User: The target is phosphoribosylpyrophosphate synthetase from Pontibacter: MPSYSTLQEAIAALREQGFTHTFIIQNKQIFCPDREQTINPEQLTLLERHPIADPQLGQRELYGFRTHDGALALMTNTYAEYEPEVFENIFSRCVHHTTRRA

The starting minibinder is: MSKKERKKEIFDKMYELIDSGKATEKQIEALGNEFAALLSPAIAKTLKMFVYDAKEAIRNGKKPPPQLLDFMPLHI

Predicted structure:
Amino acid sequence: MPSYSTLQEAIAALREQGFTHTFIIQNKQIFCPDREQTINPEQLTLLERHPIADPQLGQRELYGFRTHDGALALMTNTYAEYEPEVFENIFSRCVHHTTRRA
Amino acid sequence: MSKKERKKEIFDKMYELIDSGKATEKQIEALGNEFAALLSPAIAKTLKMFVYDAKEAIRNGKKPPPQLLDFMPLHI
Repeated sequence: MPSYSTLQEAIAALREQGFTHTFIIQNKQIFCPDREQTINPEQLTLLERHPIADPQLGQRELYGFRTHDGALALMTNTYAEYEPEVFENIFSRCVHHTTRRA
Repeated sequence: MSKKERKKEIFDKMYELIDSGKATEKQIEALGNEFAALLSPAIAKTLKMFVYDAKEAIRNGKKPPPQLLDFMPLHI
């Protein structure tokens, strides 16, 4: 199982792979600070999903998304714990990349 | 010291401050300003929003919400 020891290690690895944008959840929507724009979850493809047992922060999950126009962005699972209904509504609307291998 | 090392140091201080339960608005703002100075304008704007929310929580006798400490690592 590929795993990262810390959230920062995972972020650095994916940044190096071209995930240069950031997503947060703001006002029940995905917001990209880099673009100062709200993002439609239905135009996102989930490419990366990494559970991390961070010794400082605890359990975290890091998501890597691709937009319909090809930008790559990271988001953490912060909202899943604090507003699970908002997070689930948004996350379920994304196009989920399944396995790349059959 | 590199920008990455400085950002990591500031984040660790912010984490310890908030985790202590004794953070003041001035302490949060000072660390937030140090971190923001190392970011692009657009990212700094979002960081400062989370800093404002953390300070508001402290002013109202509440624990800072988690977004600040979860956002900072994305930009180290």

Where do they meet?

Reply: Binder helix 4 lies along target L7, I11, T22, I24 and T78, with binder D70 forming a salt bridge to target R60. Helix 3 meets target I24, Q26 and P33, and helix 1 reaches target Q56 and L57. All structures and binding effects here come from computation, not measurement.

User: Call the best design so far the template. What does a step with F11Y and F50K do to it?

Reply: The modelled interaction gets much weaker. Binder F50 rests against target I24, which K50 only grazes, so lysine probably suits this nonpolar spot poorly. Binder Y11 stays peripheral, but may share the blame.

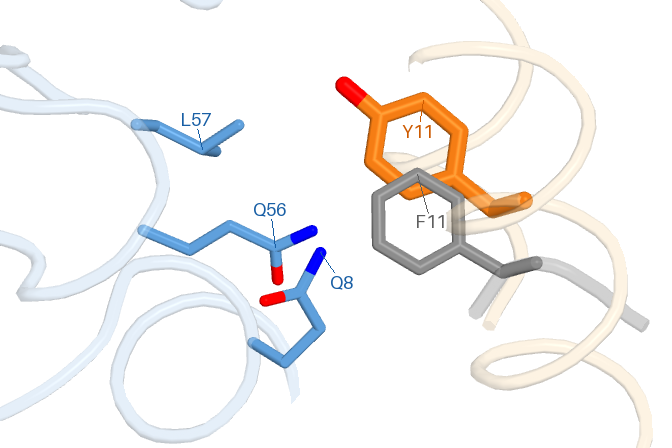
F11Y beside target Q8, Q56 and L57, with the old side chain gray, the new one orange and target residues blue. Each close-up shows one of several predicted models, with close polar atoms joined by dashes; the text follows the consensus of the predictions, so the two can differ.

User: What about F71R with L74Y?

Reply: They are expected to hurt badly. Binder F71 covers target T22 and I24, and binder L74 sits against target I11, L74 and T76. The variant cannot be placed reliably, perhaps because this largely nonpolar patch resists added charge or polar bulk.

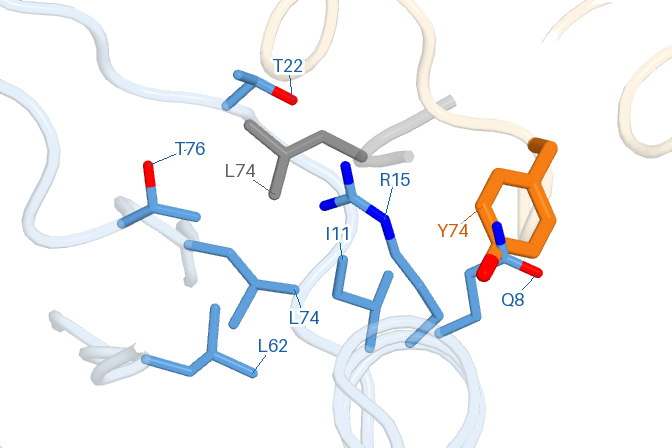
L74Y overlaid on the template's pose, near target I11, R15 and L74.

User: And A42Y with F50W?

Reply: That is a far poorer predicted binder. Binder W50 still meets target I24, while Y42, like alanine, only skims the loop around target P33. Binder I43 loses target D34, hinting that the extra bulk shifts helix 3.

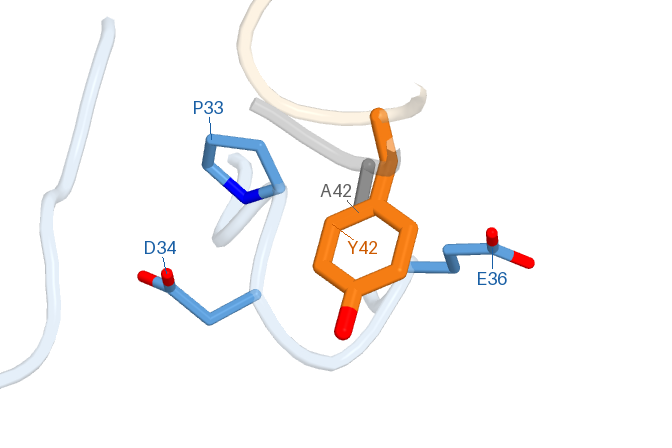
A42Y beside target P33, D34 and E36.

User: How do F11Y, M49I and F50L fare?

Reply: They are predicted to destabilize the complex greatly. Binder I49 loses most of methionine's contact with target Q26, L50 keeps target I24, and Y11 remains marginal. These small changes don't explain so large a drop.

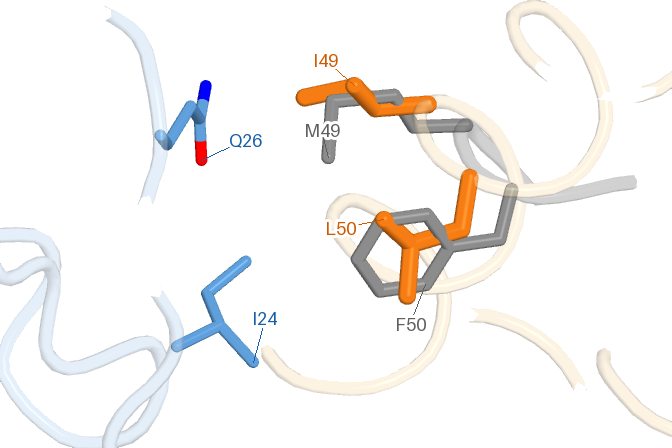
F50L and M49I beside target I24 and Q26.

User: What happens with A42P and P73V?

Reply: The modelled interaction gets stronger, and this becomes the template. Binder P42 presses on target E36, which alanine hardly reaches. Binder V73 keeps target L7 and Q8 and adds I11. Replacing proline may also steady helix 4, though neither substitution is tested alone.

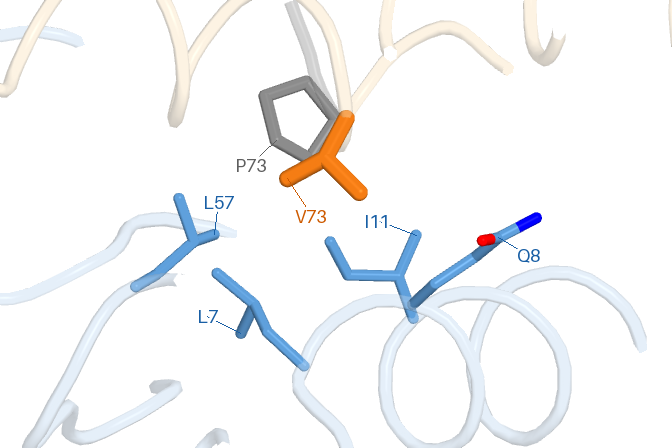
P73V beside target L7, Q8 and I11.

User: And P42A, Q67L and D70E?

Reply: Predicted binding holds about level, so the template stays. Binder L67 adds target Y79, while E70 keeps a hydrogen bond to target T76 but loses the R60 salt bridge. Binder A42 loosens from target E36. Gains and losses may cancel.

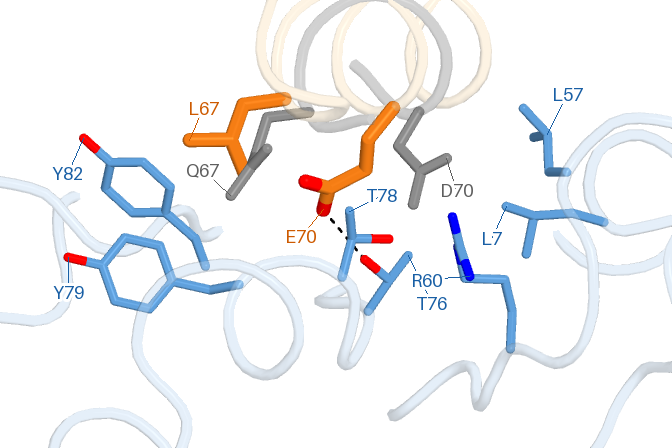
D70E and Q67L near target R60, T76, T78 and Y79.

User: What of F50L, L74I and I76F?

Reply: This step is expected to hurt. Binder I74 keeps target I11, and F76 settles against target Q8, but L50 has no lasting contact. Losing the ring that reaches target I24 is a plausible cause.

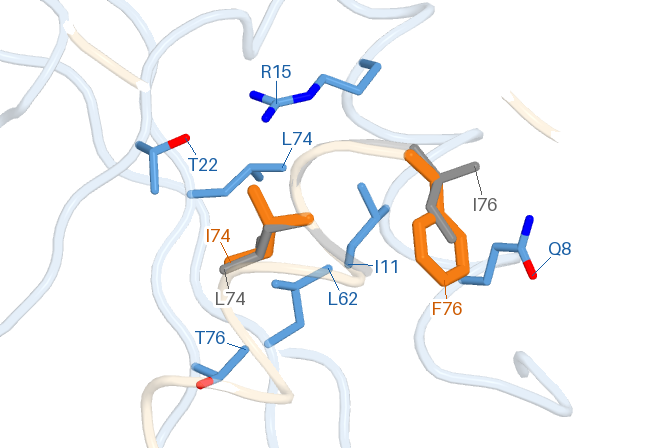
L74I and I76F near target Q8, I11, R15 and T22.

User: How about K8Q, K48L and P66R?

Reply: They are expected to help, and all three enter the template. Where binder P66 touches only target T78, R66 adds a salt bridge to target E81 and hydrogen bonds with Q59 and Y82, despite the nearby positive R60. Binder Q8 keeps lysine's hydrogen bond to target Q8, and position 48 stays off the interface. The arginine is the likeliest contributor, though its effect isn't isolated.

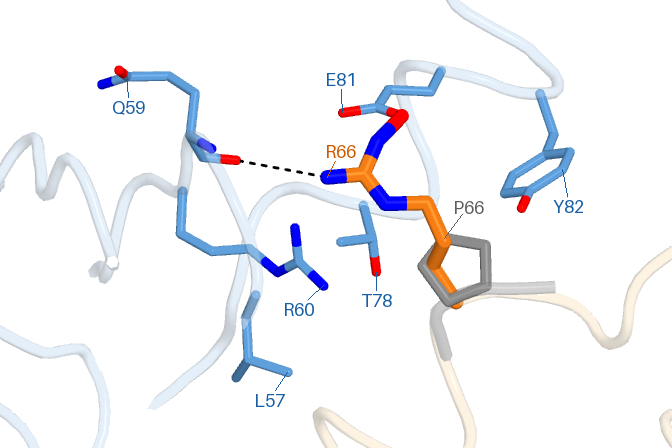
P66R among target Q59, R60, T78, E81 and Y82.

User: What do D70N and L74R do?

Reply: The modelled interaction gets far weaker, and the binder sits differently. Binder N70 leaves target R60, T76 and T78 for F31 and P33, while R74 abandons target I11 and R15. Removing an acid and adding a positive charge near two target arginines probably disfavors the old arrangement.

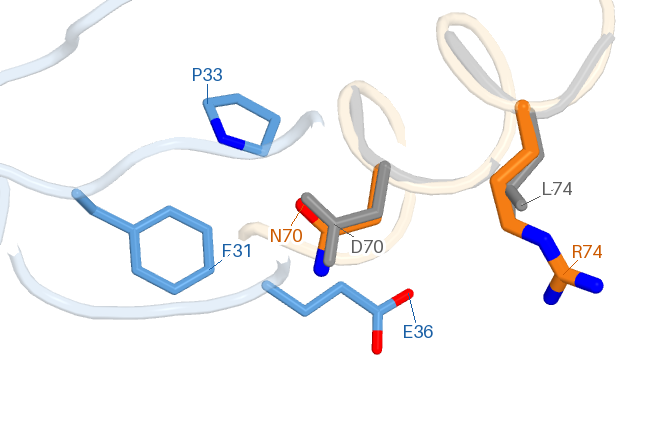
D70N and L74R near target F31, P33 and E36, with the old binder overlaid on the new pose.

User: And F50I with I76H?

Reply: The result is a poorer predicted binder. At the binder's tip, H76 gains a hydrogen bond to target Q8, but I50 loses target I24. The new bond apparently cannot make up for the missing ring.

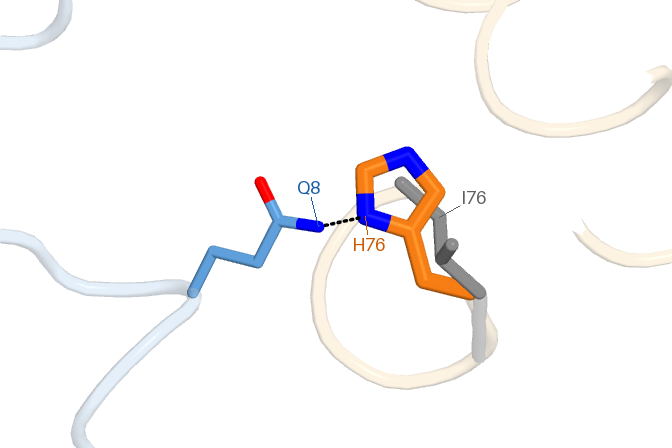
I76H beside target Q8.

User: What follows from R66I and Q67Y?

Reply: Little changes in predicted binding. Binder I66 gives up the salt bridge to target E81, while Y67 lies against target Y79 as well as Y82. Aromatic packing may compensate, or the bridge may matter little.

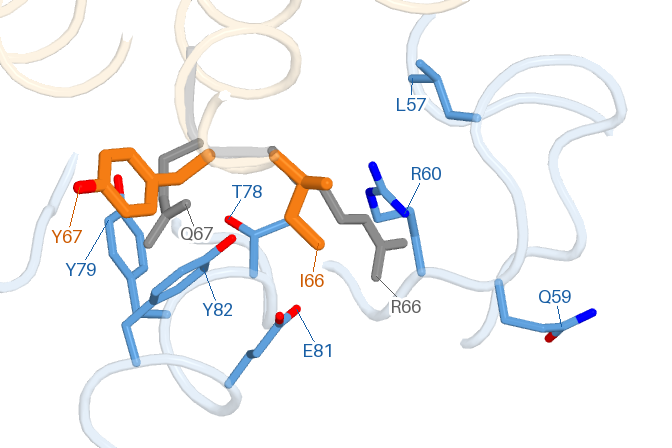
R66I and Q67Y near target T78, Y79, E81 and Y82.

User: How about P42A, M49E and L74F?

Reply: The modelled interaction is about as strong as before. Binder A42 still meets target E36, and E49 swaps packing for a hydrogen bond with target Q26. Binder F74 spreads onto target T22, L62, M75 and T76, yet the set brings no net gain.

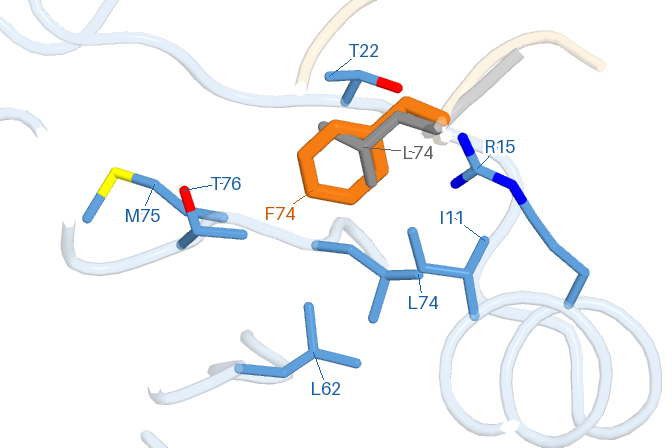
L74F among target I11, T22, L62, L74, M75 and T76.

User: And F11Y with L74W?

Reply: The pair is predicted to destabilize the complex severely. Binder W74 reaches as far as target F23 and I24. Binder Y11 trades packing against target L57 for a hydrogen bond to Q56, while binder Y15 loses both its Q56 bond and its L57 contact. A disturbed helix 1 or an oversized tryptophan could be responsible.

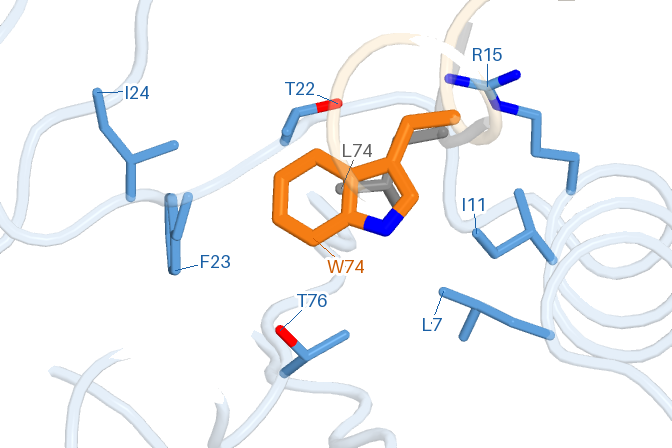
L74W among target I11, T22, F23 and I24.

User: What about F50W, R66K and L74F?

Reply: They are expected to make little difference. Binder K66 preserves the salt bridge to target E81, and F74 again broadens its contacts, while W50 only brushes target I24. Tryptophan's tolerance here casts suspicion on A42Y in the earlier pairing.

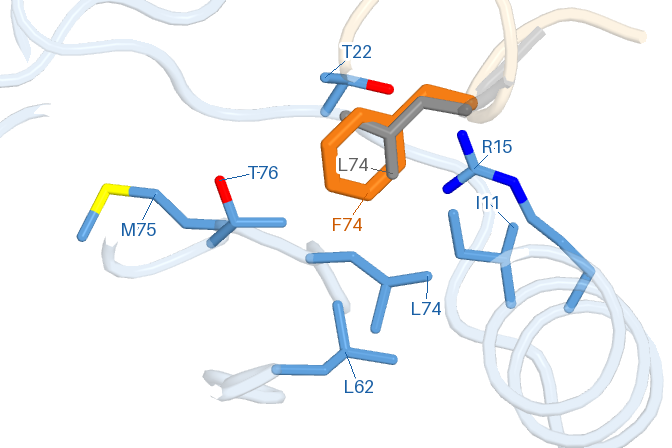
L74F near target I11, R15, T22 and L62.

User: What comes of M49L, Q67M and L74K?

Reply: They give a much poorer predicted binder. Its placement is too uncertain to read contacts from. Binder K74 would put a charge against nonpolar target I11 and L74, close to positive R15, which echoes the step containing L74R.

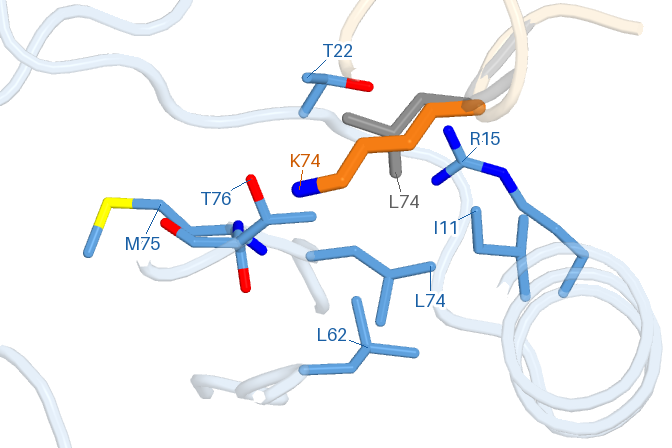
L74K overlaid on the template's pose, near target I11, R15 and L74.

User: And M49A with V73A?

Reply: The complex is predicted to be about equally stable. Binder A49 lets go of target Q26, and A73 only grazes target L7 and Q8, so neither larger side chain seems essential.

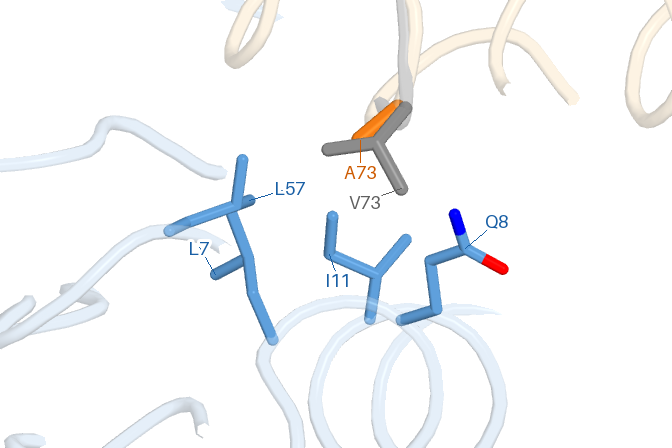
V73A beside target L7, Q8 and I11.

User: How do F50Y and L74A fare?

Reply: Predicted binding hardly moves. Binder Y50 keeps a ring against target I24. Binder A74 loses its packing with target I11 and L74 but retains the backbone hydrogen bond to R15, suggesting that filling this patch is optional.

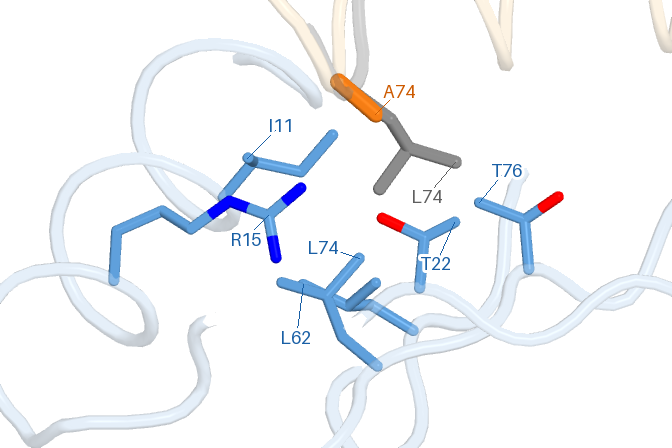
L74A near target I11, R15 and L74.

User: Which design is best overall?

Reply: The template carrying K8Q, A42P, K48L, P66R and P73V is a far better predicted binder than the start, with a confidently modelled interface. Its sequence is: MSKKERKQEIFDKMYELIDSGKATEKQIEALGNEFAALLSPPIAKTLLMFVYDAKEAIRNGKKPPRQLLDFMVLHI

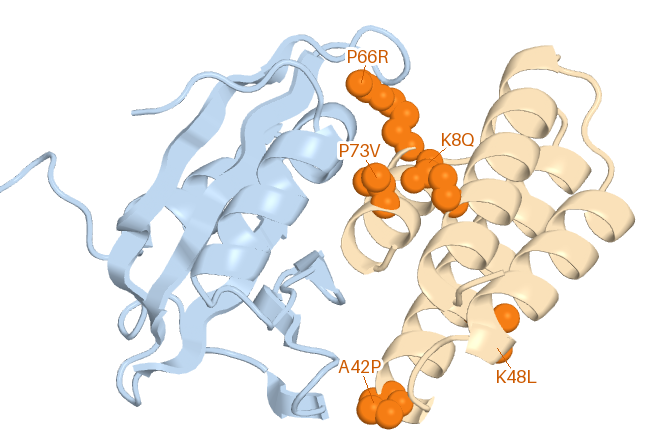
The final complex, with the target pale blue, the binder pale orange and substituted side chains as orange spheres.

User: What does this target want from a binder?

Reply: The predictions favor an interface led by helix 4, although grouped substitutions make each preference an inference. They favor an acid at binder 70 facing target R60, T76 and T78, phenylalanine at 71 over target T22 and I24, and alanine, leucine or phenylalanine at 74, with its backbone bonded to target R15. Arginine or lysine at binder 66 suits target E81, though isoleucine paired with binder Y67 does about as well. Valine or alanine serves at 73.

Elsewhere, they favor an aromatic ring at binder 50 near target I24, proline or alanine at 42, and binder F11 and Y15 beside target Q56 and L57. The things to avoid are positive charge at binder 50, 71 or 74, aliphatic replacements at 50, tyrosine or tryptophan at 74, and tyrosine at 11 or 42, all of which appear only in poorer predicted binders.